# Antibody Fv mutations against a WYL domain-containing protein

The target is the WYL domain-containing protein of *Aliidiomarina haloalkalitolerans*: MTGDVSVFAISTKTKPLRAMSFPYHSTEAWLGFGCTSDSEWIFLGFSSTPNLNRTELLDGFNRIKTRARFNESVVDVVLTQRWGSSFLHFSEPKRITPRIIQSNTFLIELNWHRQDNVHFEINLTGSAAAIEQARTQCGSIAK

The starting Fv, with heavy (HC) and light (LC) chains each numbered sequentially, is: VH: EVQLVQSGAEVKKPGSSVKVSCKASGYDVTYSLIHWVRQAPGQGLEWIGYINMKYGKTKYAQKFQGRVTLTSDKSTSTAYMELSSLRSEDTAVYYCARAEGQGYIMDVWGQGTTVTVSS VL: DIQMTQSPSSLSASVGDRVTITCRASEHIEKQLSWYQQKPGKVPKLLIYNANILEEGVPSRFSGSGSGTDFTLTISSLQPEDVATYYCQHGYNGRYTFGQGTRLEIK

All structures and outcomes here come from computation, and none from experiment.

## HC Y55F/LC Q32L

This candidate is predicted to bind more strongly than the starting design, and it becomes the reference. In CDR-H2, Phe55 gives up the tyrosine's hydrogen bond to target Glu56 and rests against target Leu58. In CDR-L1, Leu32 loses a hydrogen bond to the backbone of target Trp83 but stays packed against that residue. Nonpolar contact may suit these sites, although this pairing cannot apportion the credit.

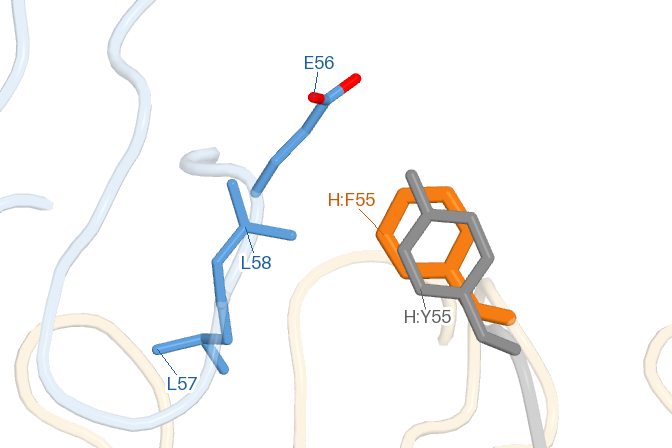
HC Y55F beside target Glu56, Leu57 and Leu58, with the old side chain gray, the new one orange and the target blue. The close-ups each come from a single predicted structure, whose polar contacts are dashed; the description keeps to bonds found in a majority of the models.

## HC Q102N

The predicted outcome for HC Q102N, against the reference, is a loss. The shorter CDR-H3 amide still bonds to the backbone of target Pro50 and Gly84, but the main-chain hydrogen bond to target Asn51 disappears, as does the salt bridge from HC Asp107 to target Arg114. Glutamine's extra methylene may let the loop satisfy all these partners together.

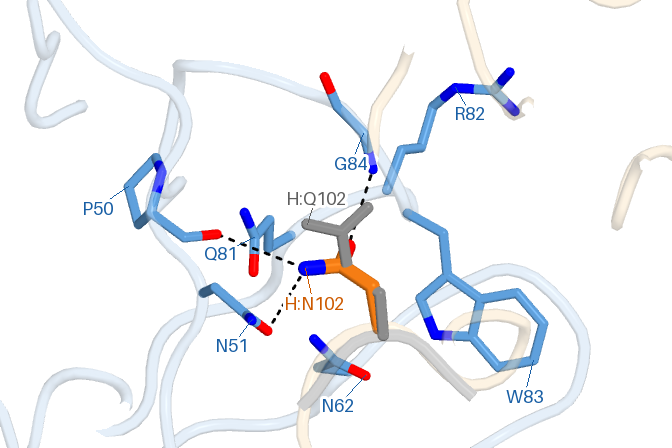
HC Q102N among target Pro50, Asn51, Trp83 and Gly84.

## LC L54Y

Versus the reference, LC L54Y is predicted to bind about equally well, and it is not retained. Leucine and tyrosine at this CDR-L2 position both lie against target Phe22, so the aromatic ring appears to add little.

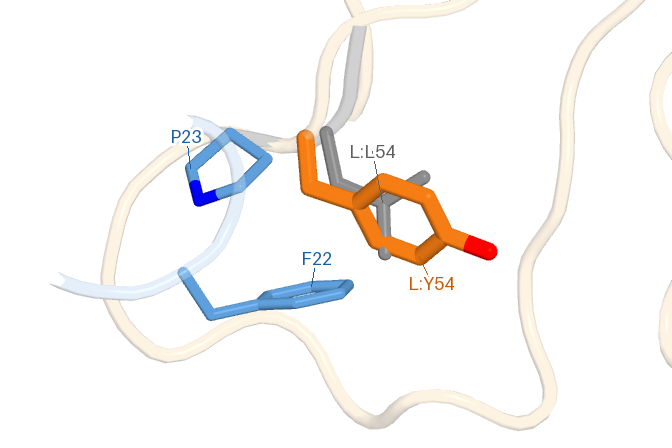
LC L54Y beside target Phe22 and Pro23.

## LC G94N

The LC G94N candidate is expected to bind more strongly and becomes the reference. Like glycine, the CDR-L3 asparagine only grazes target Asp59, so the contacts do not explain the gain.

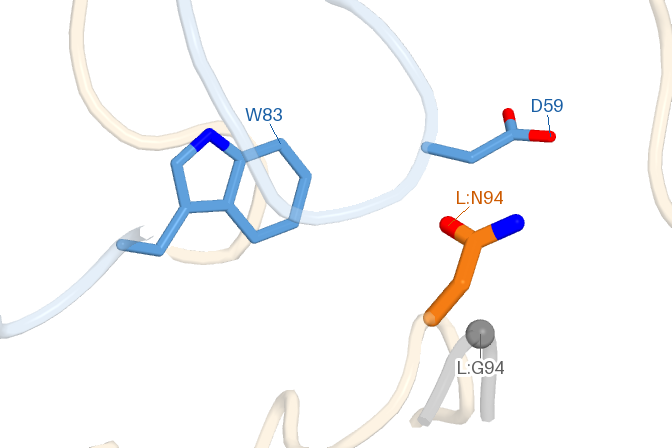
LC G94N near target Asp59 and Trp83.

## HC E100F

For HC E100F, the computed result is a loss relative to the reference. In CDR-H3, phenylalanine keeps contact with target Asn53 and reaches target His113, but cannot make glutamate's hydrogen bond to the backbone of target Arg54. HC Gln102 and Asp107 also lose polar contacts, for which the added packing apparently cannot compensate.

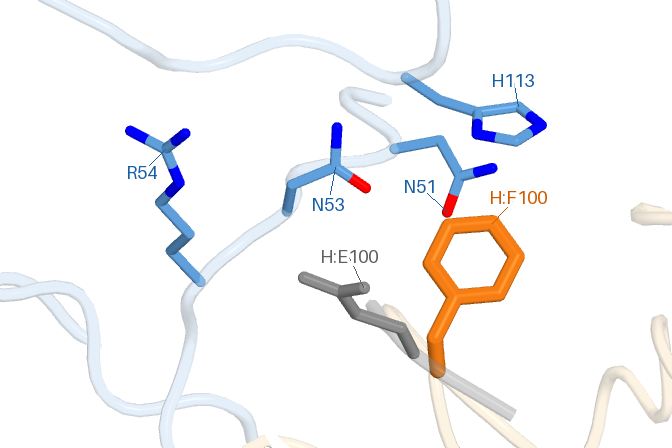
HC E100F among target Asn51, Asn53, Arg54 and His113.

## LC Y96A

Compared with the reference, LC Y96A is predicted to bind worse. The CDR-L3 tyrosine only brushes target Trp83, yet its removal also costs contacts from other binder residues to target His113 and Arg114. The ring may act indirectly, by supporting neighboring loops.

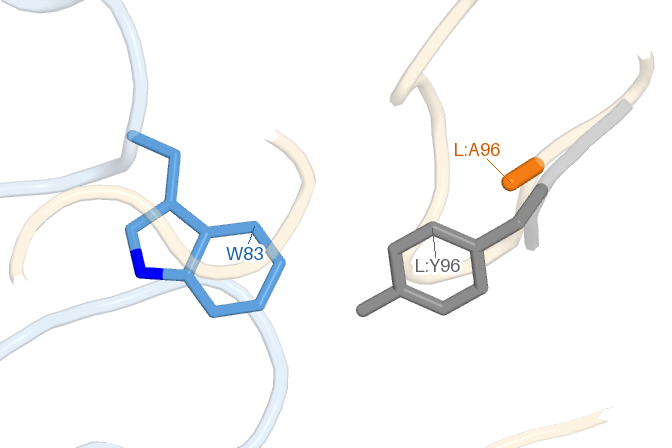
LC Y96A near target Trp83.

## LC L32Y

LC L32Y is expected to bind far more weakly than the reference. Tyrosine maintains packing with target Trp83 and adds hydrogen bonds to its backbone and to target Arg82. Elsewhere, however, contacts with target Asn51, His113 and Arg114 are lost. Accommodating a larger, more polar residue here may compromise the rest of the interface.

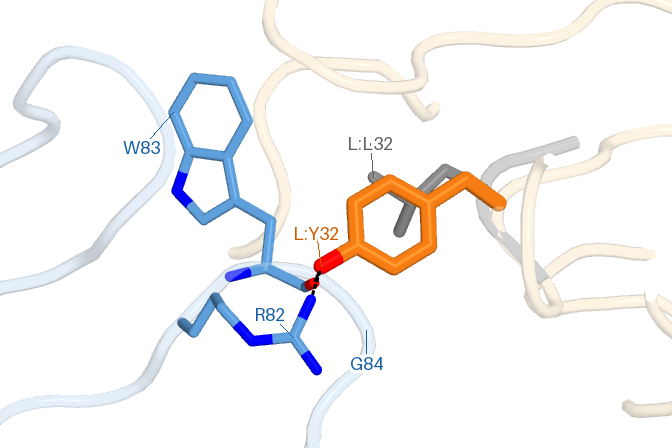
LC L32Y beside target Arg82, Trp83 and Gly84.

## HC Y31R/G101F

The modelled outcome for HC Y31R/G101F is a loss against the reference. In CDR-H1, Tyr31 lies against target Arg54 and Thr55, whereas arginine brings a second positive charge close to Arg54. In CDR-H3, Phe101 adds packing with target Asn53 and His113, while its neighbors Glu100 and Gln102 each lose a hydrogen bond. Repulsion, crowding or both could be responsible.

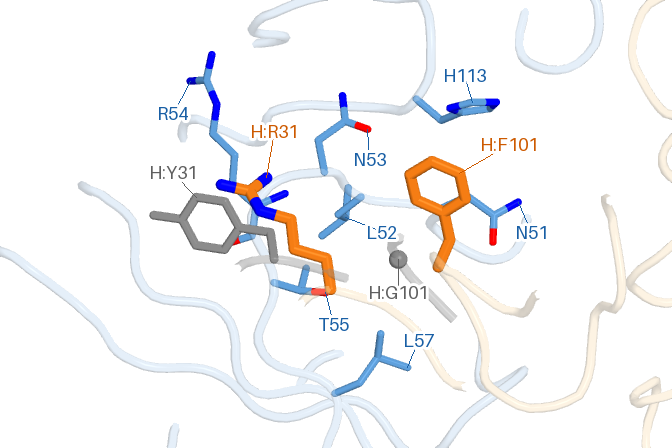
HC Y31R/G101F with target Asn53, Arg54, Thr55 and His113.

## HC M53P

Versus the reference, HC M53P is predicted to bind far better, and it is carried forward. Neither methionine nor proline at this CDR-H2 position makes a lasting contact with the target, but the Fv settles into a different pose. HC Tyr31 leaves target Thr55 for target Asn53 and Asn111, hydrogen bonding to the latter, while HC Asn52 releases the backbone of target Leu57. Proline restricts backbone rotation and may favor a loop shape suited to this arrangement.

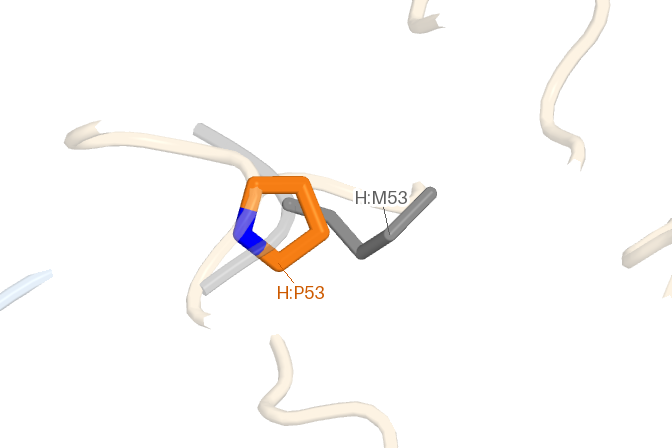
HC M53P, with the old binder overlaid on the new pose and no target residue near enough to draw.

## LC E55D/N94I

This candidate is expected to bind far more weakly than the reference. Asp55 in CDR-L2 preserves the salt bridge to target Arg114. In the reference, LC Asn94 now lies against target Leu58 and Trp83 and hydrogen bonds to target Asp59. Isoleucine keeps the packing but not the bond, and HC Lys59 loses its salt bridge to that aspartate. Although LC Asn93 gains a bond there, disruption around target Asp59 is a plausible cause; neither mutation is tested alone.

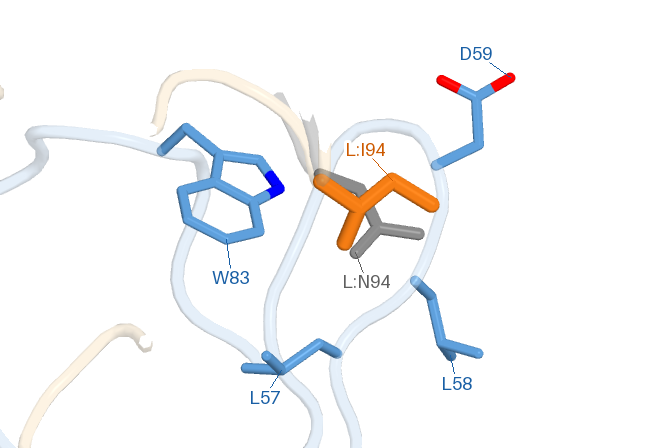
LC N94I among target Leu57, Leu58, Asp59 and Trp83.

## LC L32Q

The computed outcome of the reversion LC L32Q is a large loss against the reference. Glutamine regains its hydrogen bond to the backbone of target Trp83 but loses leucine's packing on that residue. The pose changes, separating HC Tyr31 from target Asn111. This isolates the value of LC Leu32 in the current background: both glutamine and tyrosine offer extra hydrogen bonding, yet both fare worse.

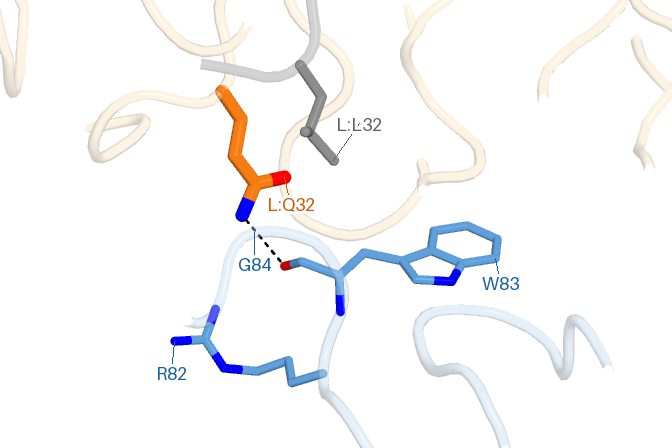
LC L32Q beside target Arg82, Trp83 and Gly84.

## HC F55Y/LC Y96I

Relative to the reference, this pair is predicted to bind far worse. HC Phe55 now spans target Arg54, Thr55 and Glu56, whereas tyrosine packs and hydrogen bonds only with Glu56. LC Ile96 loses the marginal contacts with target Leu57 and Trp83, and the Fv moves. The result agrees with earlier candidates at both positions, without singling out either mutation.

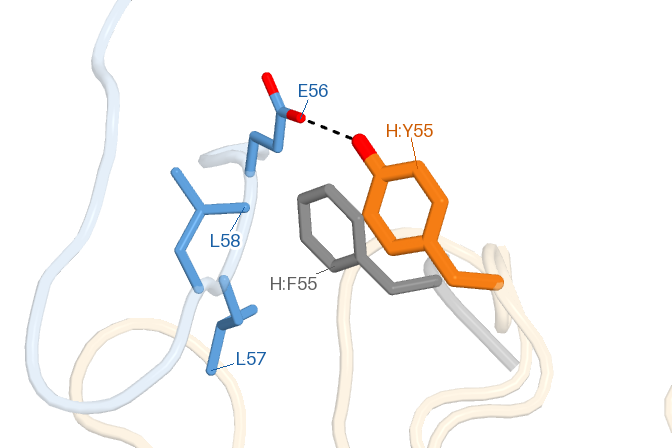
HC F55Y near target Glu56, Leu57 and Leu58, with the old binder overlaid on the new pose.

## HC L33M

HC L33M is predicted to show weaker binding than the reference. Both CDR-H1 side chains meet target Leu57, but with methionine, nearby HC Tyr31 loses its hydrogen bond to target Asn111. The branched, less flexible leucine may position the loop better.

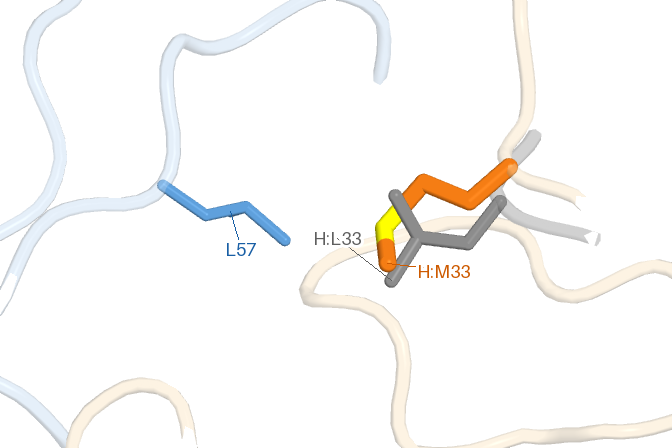
HC L33M beside target Leu57.

## HC I105T/LC Y92L

With the reference as the comparison, the predicted result is a large loss. Ile105 in CDR-H3 only skims target Asn51 and His113, while Tyr92 in CDR-L3 packs against target Trp83. Neither smaller replacement holds a contact, and the pose changes. Lost packing around the tryptophan or weaker support for CDR-H3 could each contribute.

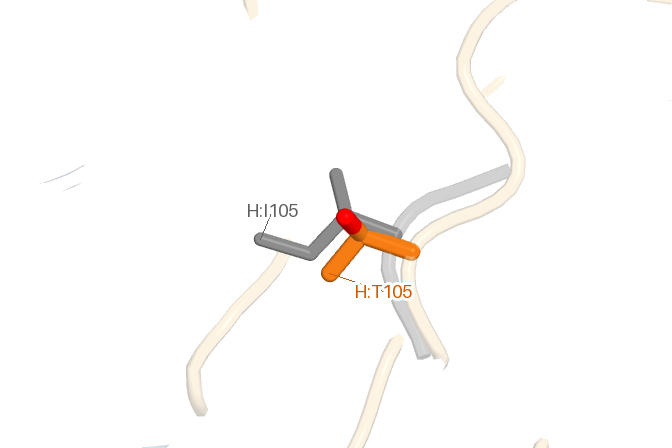
HC I105T, with the old binder overlaid on the new pose and no target residue near enough to draw.

## HC E100D/G101H

Versus the reference, HC E100D/G101H is computed to bind far worse. Asp100 loses glutamate's already faint contacts, while His101 makes new ones, including hydrogen bonds to target Leu52 and His113. The Fv shifts, and HC Tyr31 leaves target Asn53 and Asn111. A richer local network seems to come at the expense of the overall fit, though either mutation could drive the shift.

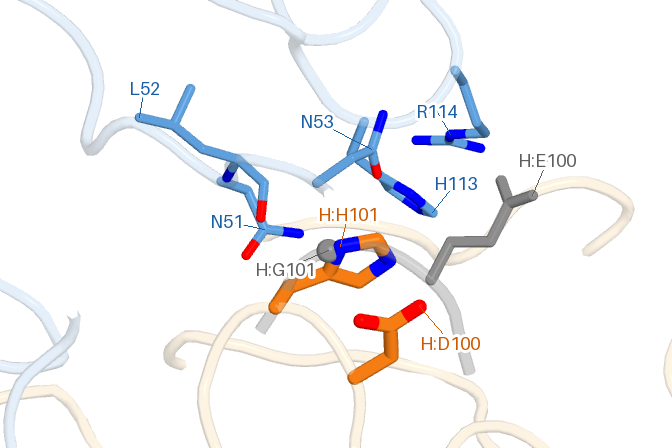
HC E100D/G101H among target Asn51, Leu52, Asn53, His113 and Arg114.

## LC N94G

The reversion LC N94G is expected to bind far more weakly than the reference. Glycine gives up both the packing against target Leu58 and Trp83 and the hydrogen bond to target Asp59. Asparagine appears well suited to this boundary between hydrophobic and charged surface.

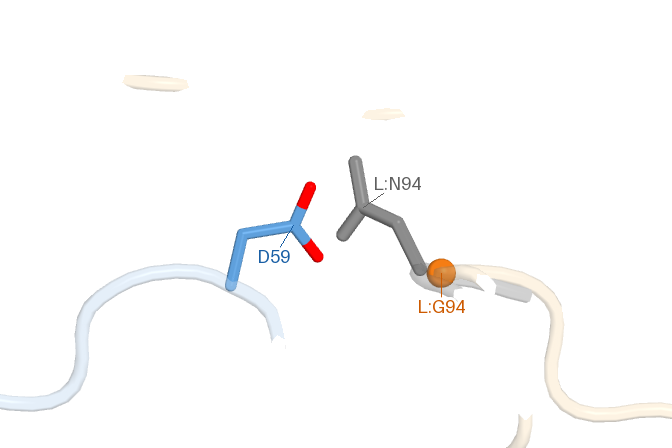
LC N94G near target Asp59, with the old binder overlaid on the new pose.

## HC E100M

The modelled outcome for HC E100M is a large loss against the reference. Glutamate lies at the fringe of target Asn53, His113 and Arg114. Methionine packs against Asn53, but the pose moves and HC Tyr31 again leaves target Asn111. Taken with the phenylalanine and aspartate candidates, this suggests that both charge and length may matter, although aspartate appears only in a pair.

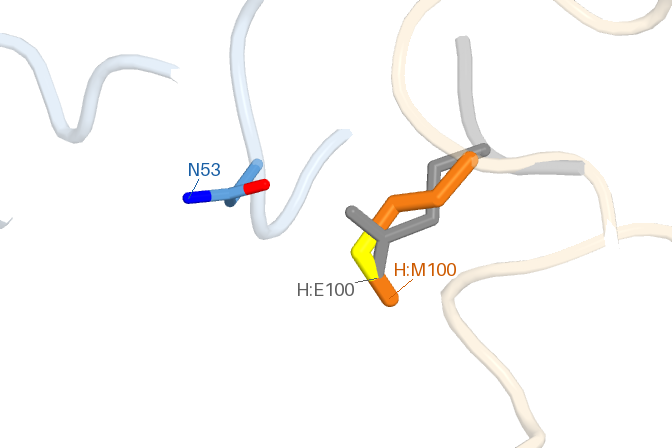
HC E100M near target Asn53, with the old binder overlaid on the new pose.

## The resulting design

The best design is the HC M53P candidate, which carries HC M53P/Y55F and LC Q32L/G94N. It has a confidently modelled interface and is predicted to bind far better than the starting Fv.

Its sequence is: VH: EVQLVQSGAEVKKPGSSVKVSCKASGYDVTYSLIHWVRQAPGQGLEWIGYINPKFGKTKYAQKFQGRVTLTSDKSTSTAYMELSSLRSEDTAVYYCARAEGQGYIMDVWGQGTTVTVSS VL: DIQMTQSPSSLSASVGDRVTITCRASEHIEKLLSWYQQKPGKVPKLLIYNANILEEGVPSRFSGSGSGTDFTLTISSLQPEDVATYYCQHGYNNRYTFGQGTRLEIK

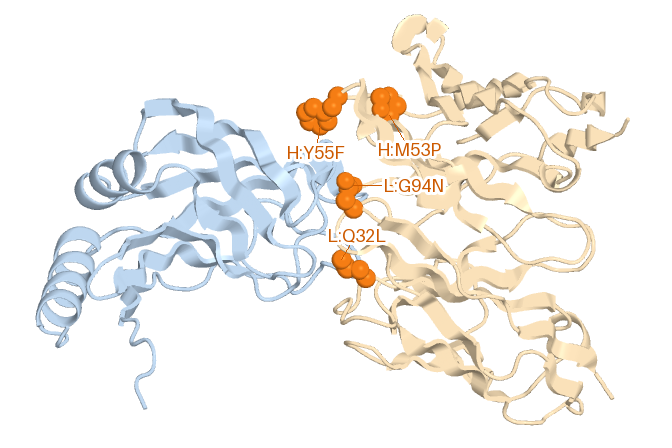
The final complex, with the target pale blue, the binder pale orange and side chains that differ from the start as orange spheres.

## What this target wants from a binder

The predictions favor close packing around target Trp83, supplied by nonpolar LC Leu32, aromatic LC Tyr92 and the small amide of LC Asn94, which also bonds to target Asp59. On the heavy chain, they favor Tyr31 reaching target Asn111 and Asp116, Leu33 against target Leu57, and the full length of Gln102 near target Asn51 and Gln81. HC Phe55 covers target Arg54 to Glu56, though its separate contribution is untested.

Complementary charges complete the modelled interface: HC Lys59 and LC Arg95 pair with target Asp59, and HC Asp107 and LC Glu55 with target Arg114. HC Pro53, HC Glu100 and LC Tyr96 are favored despite little or no direct contact, probably because they support the loops and the pose.

The predictions disfavor glutamine or tyrosine at LC 32, glycine at LC 94 and hydrophobic replacements for HC Glu100. Paired mutations also caution against bulk at HC 101 and positive charge at HC 31. Above all, the predictions favor preserving the overall fit over adding a local contact that disturbs it.